# Substitutions in a nanobody against an Aquimarina glyoxalase-like protein

Target, a glyoxalase-like domain-containing protein from Aquimarina: MSKLFSHASCVLPVSNIDRSIEFYTNKLGFEVTFSWNTPIDYAIVKRENIEIHLTLKEGYEKDEFIHTNIYVFVNDIQLLHEEYTSKHVTFYRDLNDQEYGMTDFDIMDLDGHILTFGMIN

Starting nanobody, numbered sequentially rather than by an antibody scheme: QVQLQESGGGLVQAGGSLRLSCAASGRTDSIPEMGWFRQAPGKEREFVAAVVSINDRTYNADSVKGRFTISRDNAKNTVSLQMNSLKPEDTAVYYCAAGPYLKSGRGRNIYWGQGTQVTVSS

Co-folded model of the target and the binder:
């Protein structure tokens, strides 16, 4: 019997889609699996089963509210943290054990979107 | 392993202006935000303003919006707070801070400066 839900993807507005694509691919290890228009105004980046859609919004500025936009569950958080450290990724909030039973860190993208990567303690 | 040094405090007449500076040293390549807090005698320390390193976006407390402007120096690791239209209520010790989530207070591992006194006389 098929499940009703297949998967979910985050859709993030970005002010400069070429720079955002570069950040997600070169720094965070995603790959582009879809792009639209010339010049590009929509792209999908994916790493394993994690898919993020980037939609160009010229002049986009995120409001003052800073909080997680997507929580990514990771099977080996230490390995991912070492990878991002070696790529000189800036951790908005560095790796730490949380009261809610996760070990996680935050990455902020170029438009202020927060990705939290975490693993169960 | 991050040190913060404030400067620019002093005595100023109400309606006047003052510019604070904060220089960061040590392991500065991973500072996510820098900003300012202040503490008046007998009160709790309160958020004033912050700037986010990756995109230079700024945030201000409502009490100073329109009067104070935070900026980051391109020469790196220095933030300034331009304070205009100063009021006696702005009298406080102003502290530079570095770390995540400064406005919400959610962050951990915040580095603090020693503070600089600002006194606004009527």
């Amino acid at each position: 019997m098929s499940k009703l839900f297949s998967h979910a993807s985050c859709v993030l507005p970005v002010s400069n889609i070429d720079r955002s694509i570069e950040f997600y691919t070169n720094k965070l290890g995603f790959e582009v699996t879809f792009s639209w228009n010339t010049p590009i105004d929509y792209a999908i980046v994916k790493r394993e089963n994690i898919e993020i859609h980037l939609t160009l919004k010229e002049g986009y500025e995120k409001d003052e509210f800073i909080h997680t936009n997507i929580y990514v569950f990771v099977n080996d958080i230490q390995l991912l943290h070492e990878e991002y450290t070696s790529k000189h990724v800036t951790f908005y909030r560095d790796l730490n054990d949380q009261e809610y039973g996760m070990t996680d860190f935050d990455i902020m993208d170029l438009d202020g979107h927060i990705l939290t990567f975490g693993m169960i303690n | 392993q991050v040190q913060l040094q404030e400067s620019g405090g002093g005595l100023v007449q109400a309606g006047g202006s003052l510019r604070l500076s904060c220089a960061a040293s040590g392991r500065t390549d991973s500072i996510p935000e820098m900003g300012w807090f202040r503490q008046a005698p007998g009160k709790e320390r309160e958020f004033v303003a912050a700037v986010v390193s990756i995109n230079d976006r700024t945030y201000n407390a409502d009490s100073v919006k329109g009067r104070f402007t935070i900026s980051r120096d391109n020469a790196k690791n220095t933030v300034s707070l331009q304070m205009n239209s100063l009021k006696p209520e702005d009298t406080a010790v102003y502290y530079c801070a570095a770390g995540p989530y400064l406005k919400s207070g959610r962050g951990r591992n915040i580095y603090w400066g020693q503070g600089t006194q600002v006194t606004v006389s009527s």

All structures and effects on binding here were computed, so they are plausible estimates rather than measurements.

## The CDR loops around target Tyr92 and Glu64

With the starting nanobody as the template, the first mutant changed isoleucine 54 to leucine and tyrosine 101 to phenylalanine. Ile54, in CDR2, had rested against target Met108, Asp109 and Leu110. Tyr101, in CDR3, had contacted target Ile66, Tyr92 and Arg93, hydrogen bonding to Asp106 and, through its backbone, to Tyr92. The pair was predicted to be strongly deleterious. The binder shifted, with Leu54 keeping the same partners but Phe101 only grazing target Tyr92. Either the altered branching or the missing hydroxyl could have contributed.

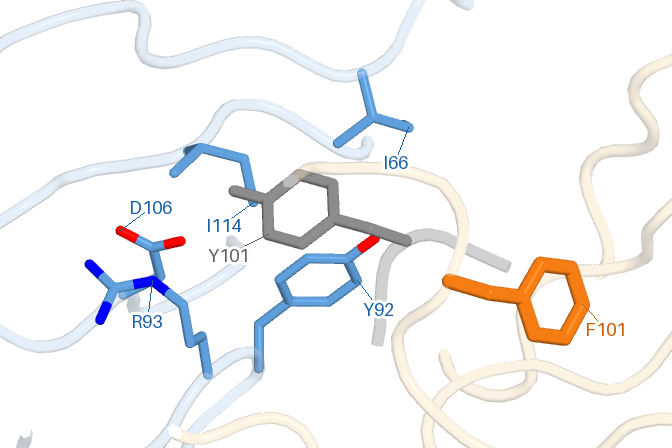
Tyrosine 101 (gray) to phenylalanine (orange), with target residues including Tyr92 and Asp106 in blue. These views use one predicted model apiece and draw its polar contacts as dashes; the text counts only contacts that most of the models share.

The next mutant combined proline 32 to alanine, in CDR1, with tyrosine 101 to leucine. Both original rings had leaned on target Tyr92. A much weaker binder was expected, and no reliable binding pose emerged. Removing both rings may have left that target tyrosine with too little to pack against.

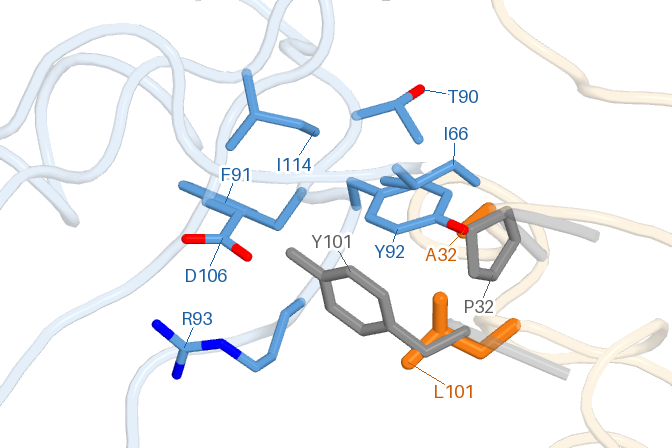
Tyrosine 101 to leucine and proline 32 to alanine, around target Tyr92 and Arg93.

In CDR2, asparagine 55 to serine was paired with tyrosine 59 to lysine. Asn55 had brushed target Leu110, Asp111 and Gly112, while Tyr59 had lain against target Glu64 and Ile66. These substitutions were expected to hurt badly. The nanobody could not be placed with confidence, so nothing suggested that the lysine had paired with the nearby glutamate.

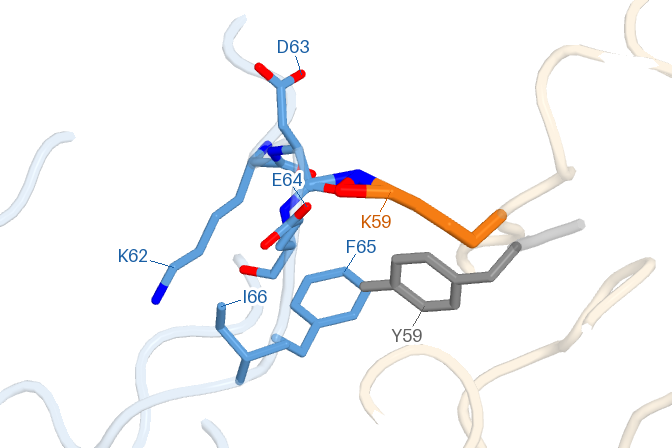
Tyrosine 59 to lysine, beside target Glu64 and Ile66.

Asparagine 55 to glutamine, at the same lightly engaged position, came with lysine 103 to glutamate in CDR3. Lys103 had formed a salt bridge with target Glu64. The prediction was strongly deleterious, and the binding mode became uncertain. Repulsion between the two glutamates was a plausible cause, although the charge reversal was not tested alone.

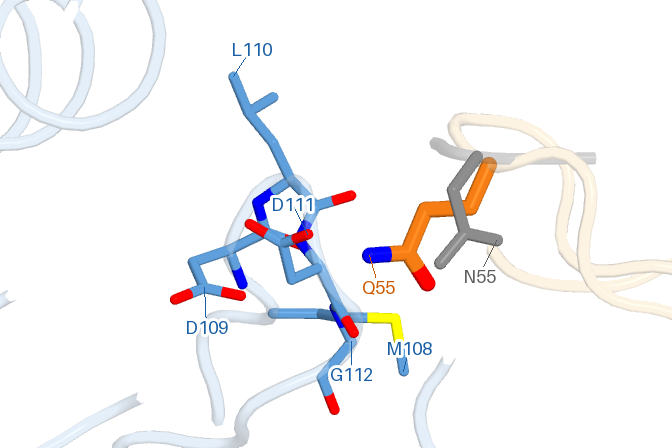
Asparagine 55 to glutamine, overlaid on the template's pose near target Leu110, Asp111 and Gly112.

Another mutant changed serine 30 to glutamate and tyrosine 101 to glutamine. Ser30, in CDR1, had skimmed target Thr90 and Phe91, whereas Tyr101 had reached target Ile66, Tyr92, Arg93 and Asp106. This was expected to be a far weaker binder. No dependable pose was found, leaving both the added charge and the lost ring as possible causes.

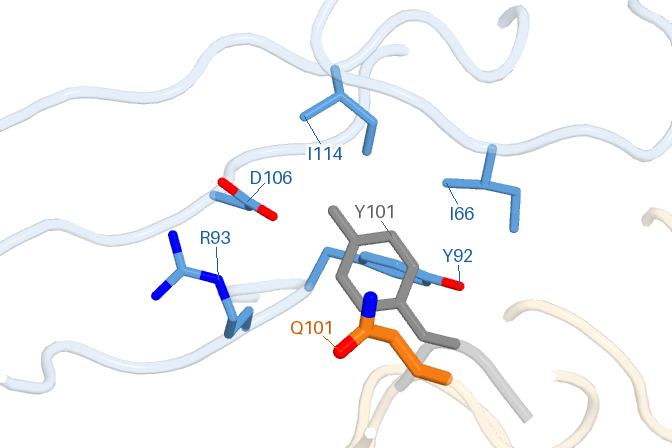
Tyrosine 101 to glutamine, among target Ile66, Tyr92, Arg93 and Asp106.

Tyrosine 101 to phenylalanine was then made alone, removing the hydroxyl from the residue that hydrogen bonded to target Asp106. It was predicted to be about neutral and was not adopted. The binder moved, Phe101 hardly reached target Tyr92, and binder Lys103 lost its salt bridge. New packing may have compensated, as binder Arg57 met target Glu61 and binder Leu102 and Lys103 met target Ile66. The first mutant's penalty therefore seemed to stem from Leu54, alone or in combination with Phe101.

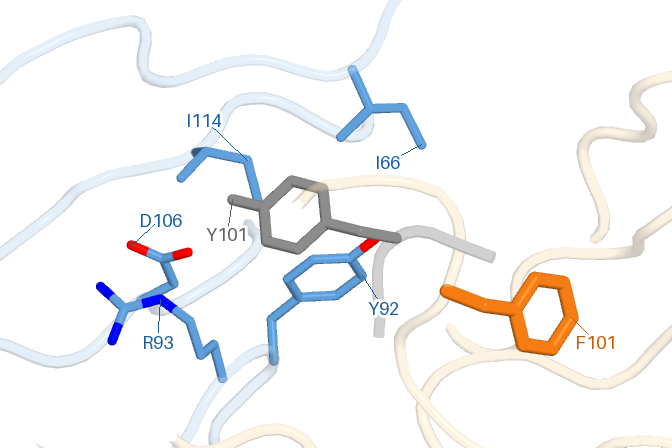
The single substitution of tyrosine 101 to phenylalanine, near target Ile66, Tyr92 and Asp106.

Serine 30 to phenylalanine was tried with tyrosine 59 to leucine. The serine had sat at the fringe of target Thr90 and Phe91, the tyrosine against target Glu64 and Ile66. The combination was expected to hurt severely. Phe30 made only glancing contact with target Phe91, and Leu59 retained target Glu64 but lost Ile66. The shorter leucine probably covered this loop less well, while the new ring added little.

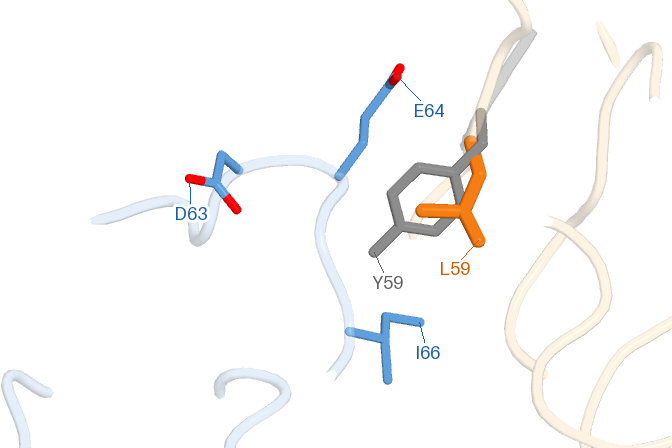
Tyrosine 59 to leucine, facing target Asp63, Glu64 and Ile66.

## The flanks near target Met108, Glu61 and Arg93

Isoleucine 54 to valine was combined with arginine 57 to leucine, both in CDR2. Ile54 had covered target Met108 through Leu110, and Arg57 had hydrogen bonded to the backbone of target Lys62. A weaker binder was expected. Val54 contacted target Thr90 and Met108, while Leu57 only brushed the target. Losing the hydrogen bond and some loop packing may have outweighed new packing between binder Tyr101 and target Asp106.

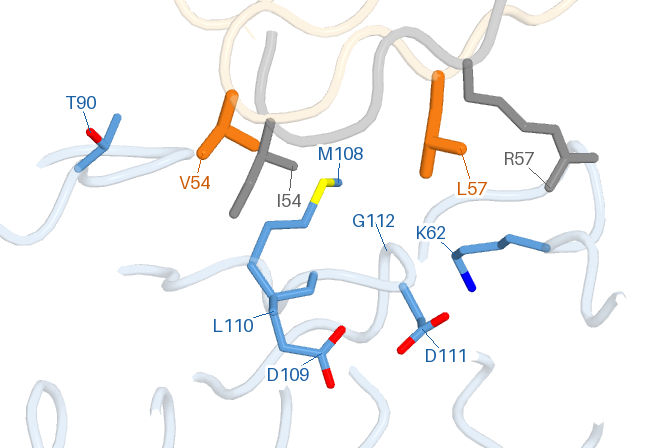
Isoleucine 54 to valine and arginine 57 to leucine, with target Lys62, Thr90, Met108 and Leu110.

The following mutant changed arginine 57 to lysine and proline 100 to asparagine. Arg57 had held the backbone of target Lys62, and Pro100, in CDR3, had rested on target Tyr92 and Arg93. Predicted to be beneficial, this mutant became the template. Lys57 lay just within reach of target Glu61, and Asn100 still met target Tyr92. These contacts did not explain the gain, and neither substitution could be credited separately.

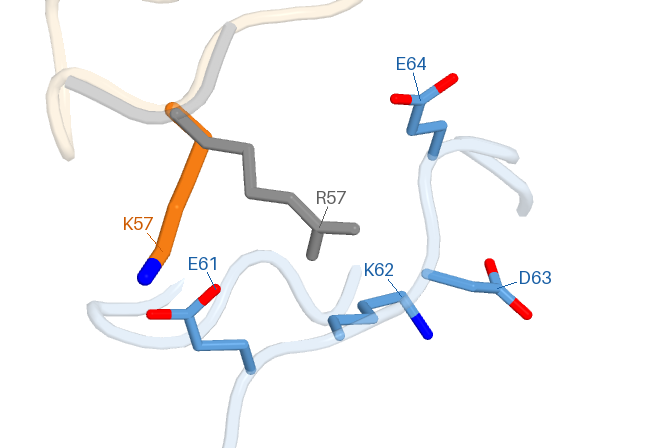
Arginine 57 to lysine, beside the target stretch from Glu61 to Glu64.

Isoleucine 54 to tyrosine came next. In the new template, Ile54 had nestled against target Thr90, Tyr92 and Met108. The substitution was predicted to be highly deleterious. Tyr54 kept target Thr90 and Met108 and hydrogen bonded to the latter's backbone, while binder Asn55 and Asn100 also gained bonds to the target backbone. The bulky, more polar ring presumably fitted too poorly for the extra hydrogen bonds to compensate.

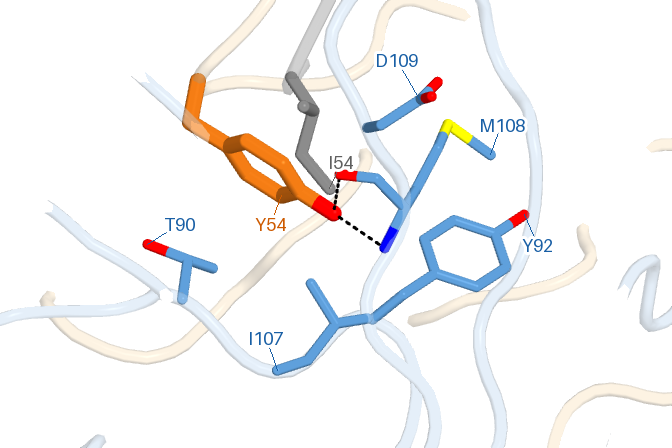
Isoleucine 54 to tyrosine, near target Thr90, Tyr92 and Met108.

Arginine 108 to glutamine altered a binder CDR3 residue that had made no consistent contact with the target. It was expected to help and was carried into the template. Gln108 lay against target Arg93 and hydrogen bonded to target Gln98. A neutral amide could probably settle beside the target's arginine, where another positive charge would have been repelled.

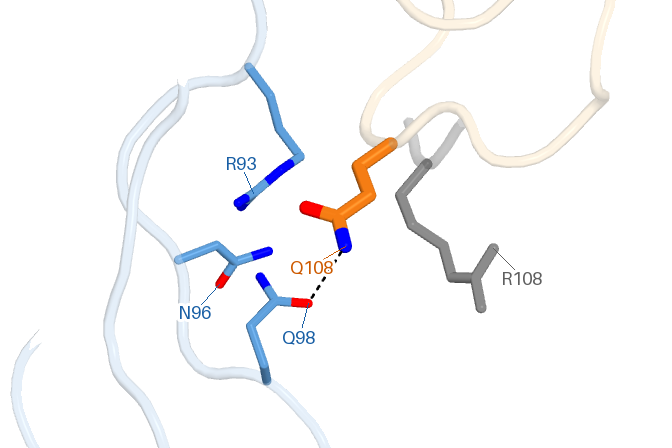
Binder arginine 108 to glutamine, with target Arg93, Asn96 and Gln98.

## The target loops at Glu64 and Leu110

Tyrosine 59 to phenylalanine took the hydroxyl off the ring lying against target Glu64 and Ile66. The mutant was expected to be a weaker binder. Phe59 kept both partners, so the contacts offered no clear explanation, though a polar tip may suit this acidic loop better.

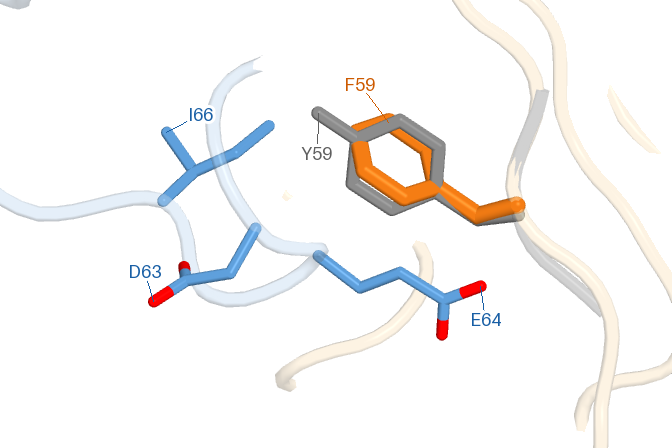
Tyrosine 59 to phenylalanine, next to target Asp63, Glu64 and Ile66.

Isoleucine 54 to valine was now tested by itself. In this template, Ile54 had touched target Phe23, Met108 and Leu110. The substitution was predicted to be deleterious. Val54 retained only target Met108, suggesting that a side chain one carbon shorter could not span the hydrophobic patch.

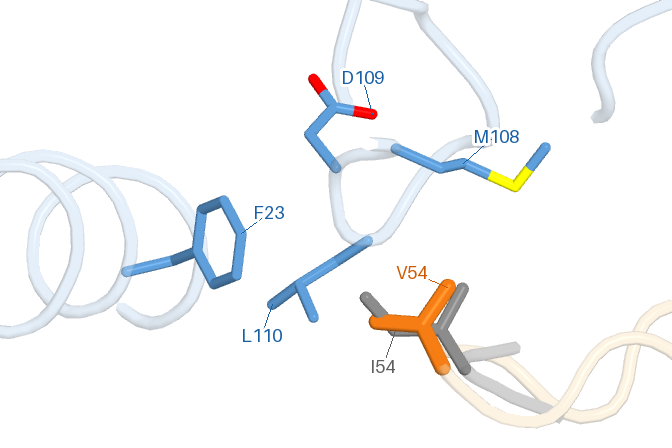
Isoleucine 54 to valine, with target Phe23, Met108 and Leu110.

Tyrosine 59 to arginine was paired with serine 104 to glutamate. Tyr59 had covered target Glu64 and Ile66, while Ser104, in CDR3, had lacked a steady partner. Expected to be a stronger binder, the mutant replaced the template. Arg59 preserved the packing and added a hydrogen bond to the backbone of target Glu64. Glu104 settled against target Phe65 and Ile66, bonding to the latter's backbone. Target Glu64 also gained packing from binder Lys103 but lost a salt bridge to binder Lys65. Both new side chains seemed to offer length for packing and a polar end for the loop's backbone, though their contributions were not separated.

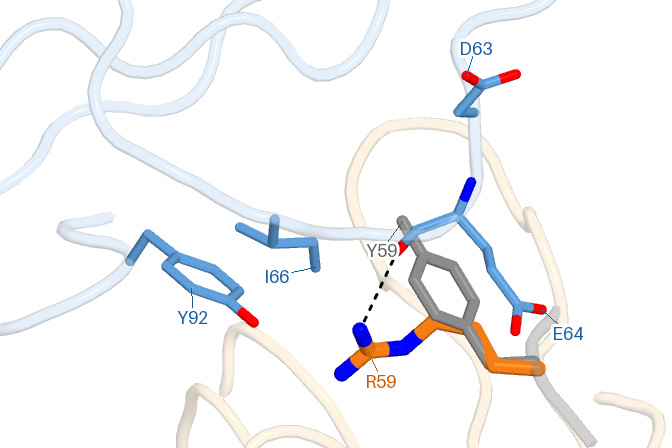
Tyrosine 59 to arginine, near target Glu64, Ile66 and Tyr92.

Serine 30 to leucine was made together with isoleucine 54 to threonine. Ser30 had grazed target Thr90, and Ile54 had sat against target Met108, Asp109 and Leu110. The pair was expected to hurt greatly, and the complex had no well-defined arrangement. A small polar threonine probably suited the hydrophobic patch poorly, but Leu30 may also have mattered.

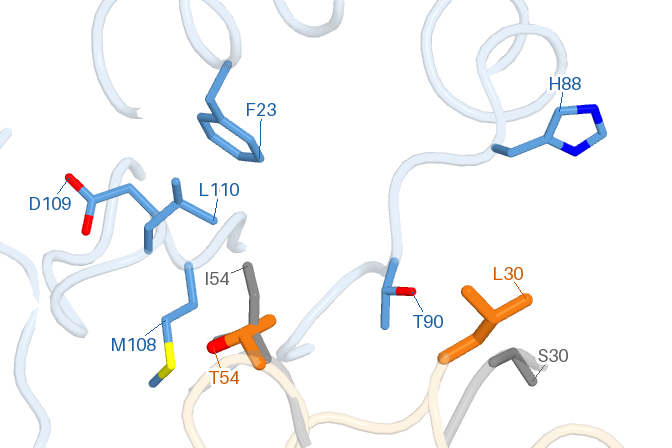
Isoleucine 54 to threonine and serine 30 to leucine, overlaid on the template's pose near target Thr90, Met108 and Leu110.

## Across target Tyr92 and Ile66

Proline 32 to methionine was combined with a reversion, lysine 57 to arginine. Pro32 had leaned on target Tyr92, and Lys57 had by now formed a salt bridge with target Glu61. The predicted effect was strongly deleterious. Met32 reached target Thr90, Tyr92 and Met108, while Arg57 kept the salt bridge and bonded to the backbone of target Lys62. Polar contacts rearranged elsewhere, and packing was lost between binder Ile54 and target Asp109 and between binder Asn100 and target Arg93. Methionine may have crowded its neighbours or removed useful loop rigidity, but the contacts did not settle the cause.

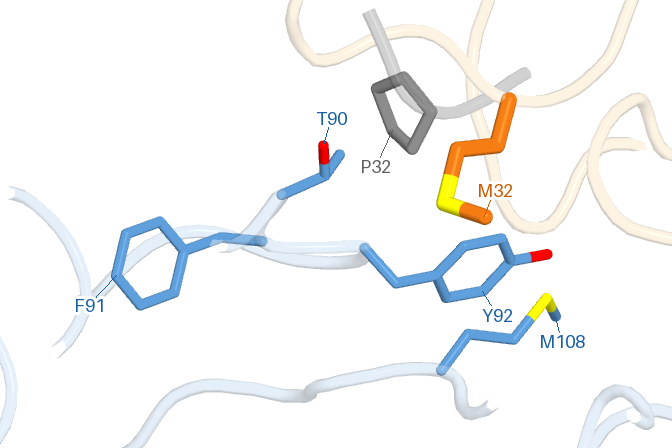
Proline 32 to methionine, among target Thr90, Tyr92 and Met108.

Another reversion, arginine 59 to tyrosine, accompanied arginine 106 to glutamate in CDR3. Arg59 had engaged target Glu64 and Ile66, while binder Arg106 had only skimmed the latter. A much weaker binder was expected, and no trustworthy pose was obtained. Since earlier templates had accommodated Tyr59, the added negative charge near an acidic target loop was a reasonable suspect, though it was not isolated.

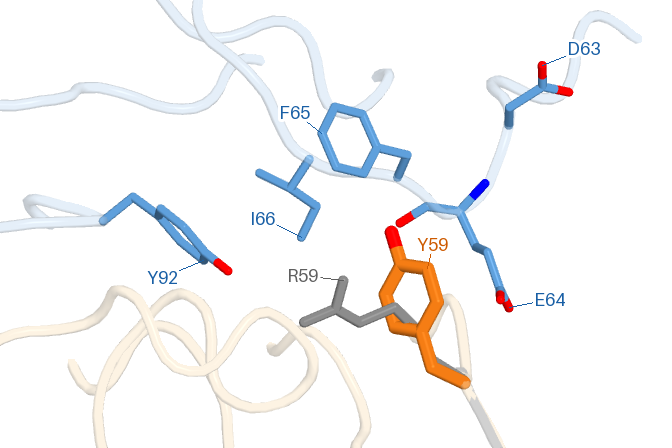
Arginine 59 to tyrosine, overlaid on the template's pose beside target Glu64, Phe65 and Ile66.

Tyrosine 101 to glutamate replaced the residue that had packed among target Ile66, Tyr92, Arg93 and Asp106 and hydrogen bonded to Tyr92 and Asp106. It was predicted to be highly deleterious. Glu101 kept only the packing and backbone hydrogen bond with target Tyr92. Binder Glu33 gained packing there, but binder Arg59, Asn100 and Glu104 each lost some elsewhere. The carboxylate probably filled the site poorly and was repelled by target Asp106.

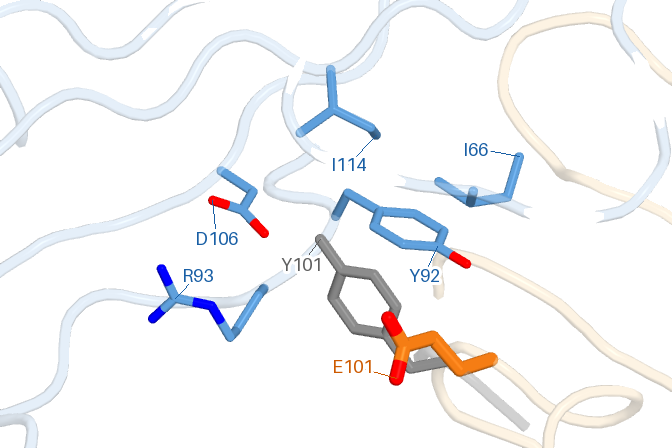
Tyrosine 101 to glutamate, with target Ile66, Tyr92, Arg93 and Asp106.

## The whole interface

The best design carried Lys57, Arg59, Asn100, Glu104 and Gln108. Its interface was modelled with confidence, and it was expected to be a far stronger binder than the starting nanobody.

Final sequence: QVQLQESGGGLVQAGGSLRLSCAASGRTDSIPEMGWFRQAPGKEREFVAAVVSINDKTRNADSVKGRFTISRDNAKNTVSLQMNSLKPEDTAVYYCAAGNYLKEGRGQNIYWGQGTQVTVSS

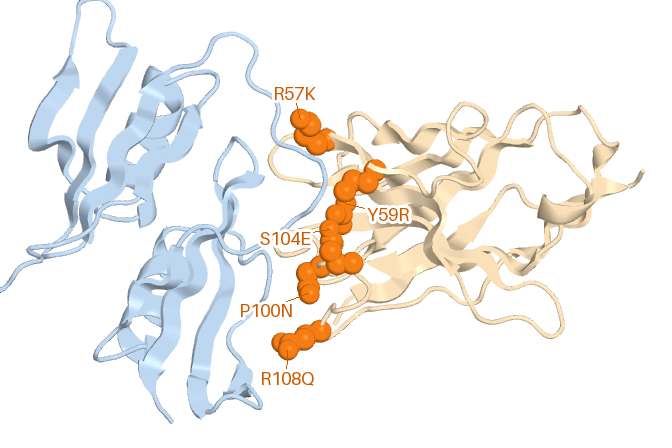
The final complex, with the target in pale blue, the binder in pale orange and the substituted side chains as orange spheres.

The predictions favored a binder that surrounded target Tyr92 with Pro32, Glu33, Asn100 and an aromatic residue at 101. Tyrosine there also reached target Asp106, and phenylalanine alone was tolerated in a shifted pose. The patch around target Met108 and Leu110 preferred a medium-sized hydrophobic side chain, specifically binder Ile54, alongside Val52.

Along the target loop from Glu61 to Ile66, the favored binder had long, charged side chains: Lys57 and Lys103 for salt bridges, and Arg59 and Glu104 for packing and hydrogen bonds to the backbone. Support for these came from paired substitutions. Beside target Arg93, neutral glutamine at binder position 108 was predicted to help on its own.

The predictions argued against shrinking or enlarging Ile54, placing glutamate at 101, or using a purely hydrophobic side chain at 59. Less directly, they cautioned against replacing Pro32 or Ser30 and against reversing the charge of binder Lys103 or Arg106. Extra contacts alone did not reliably signal a better design.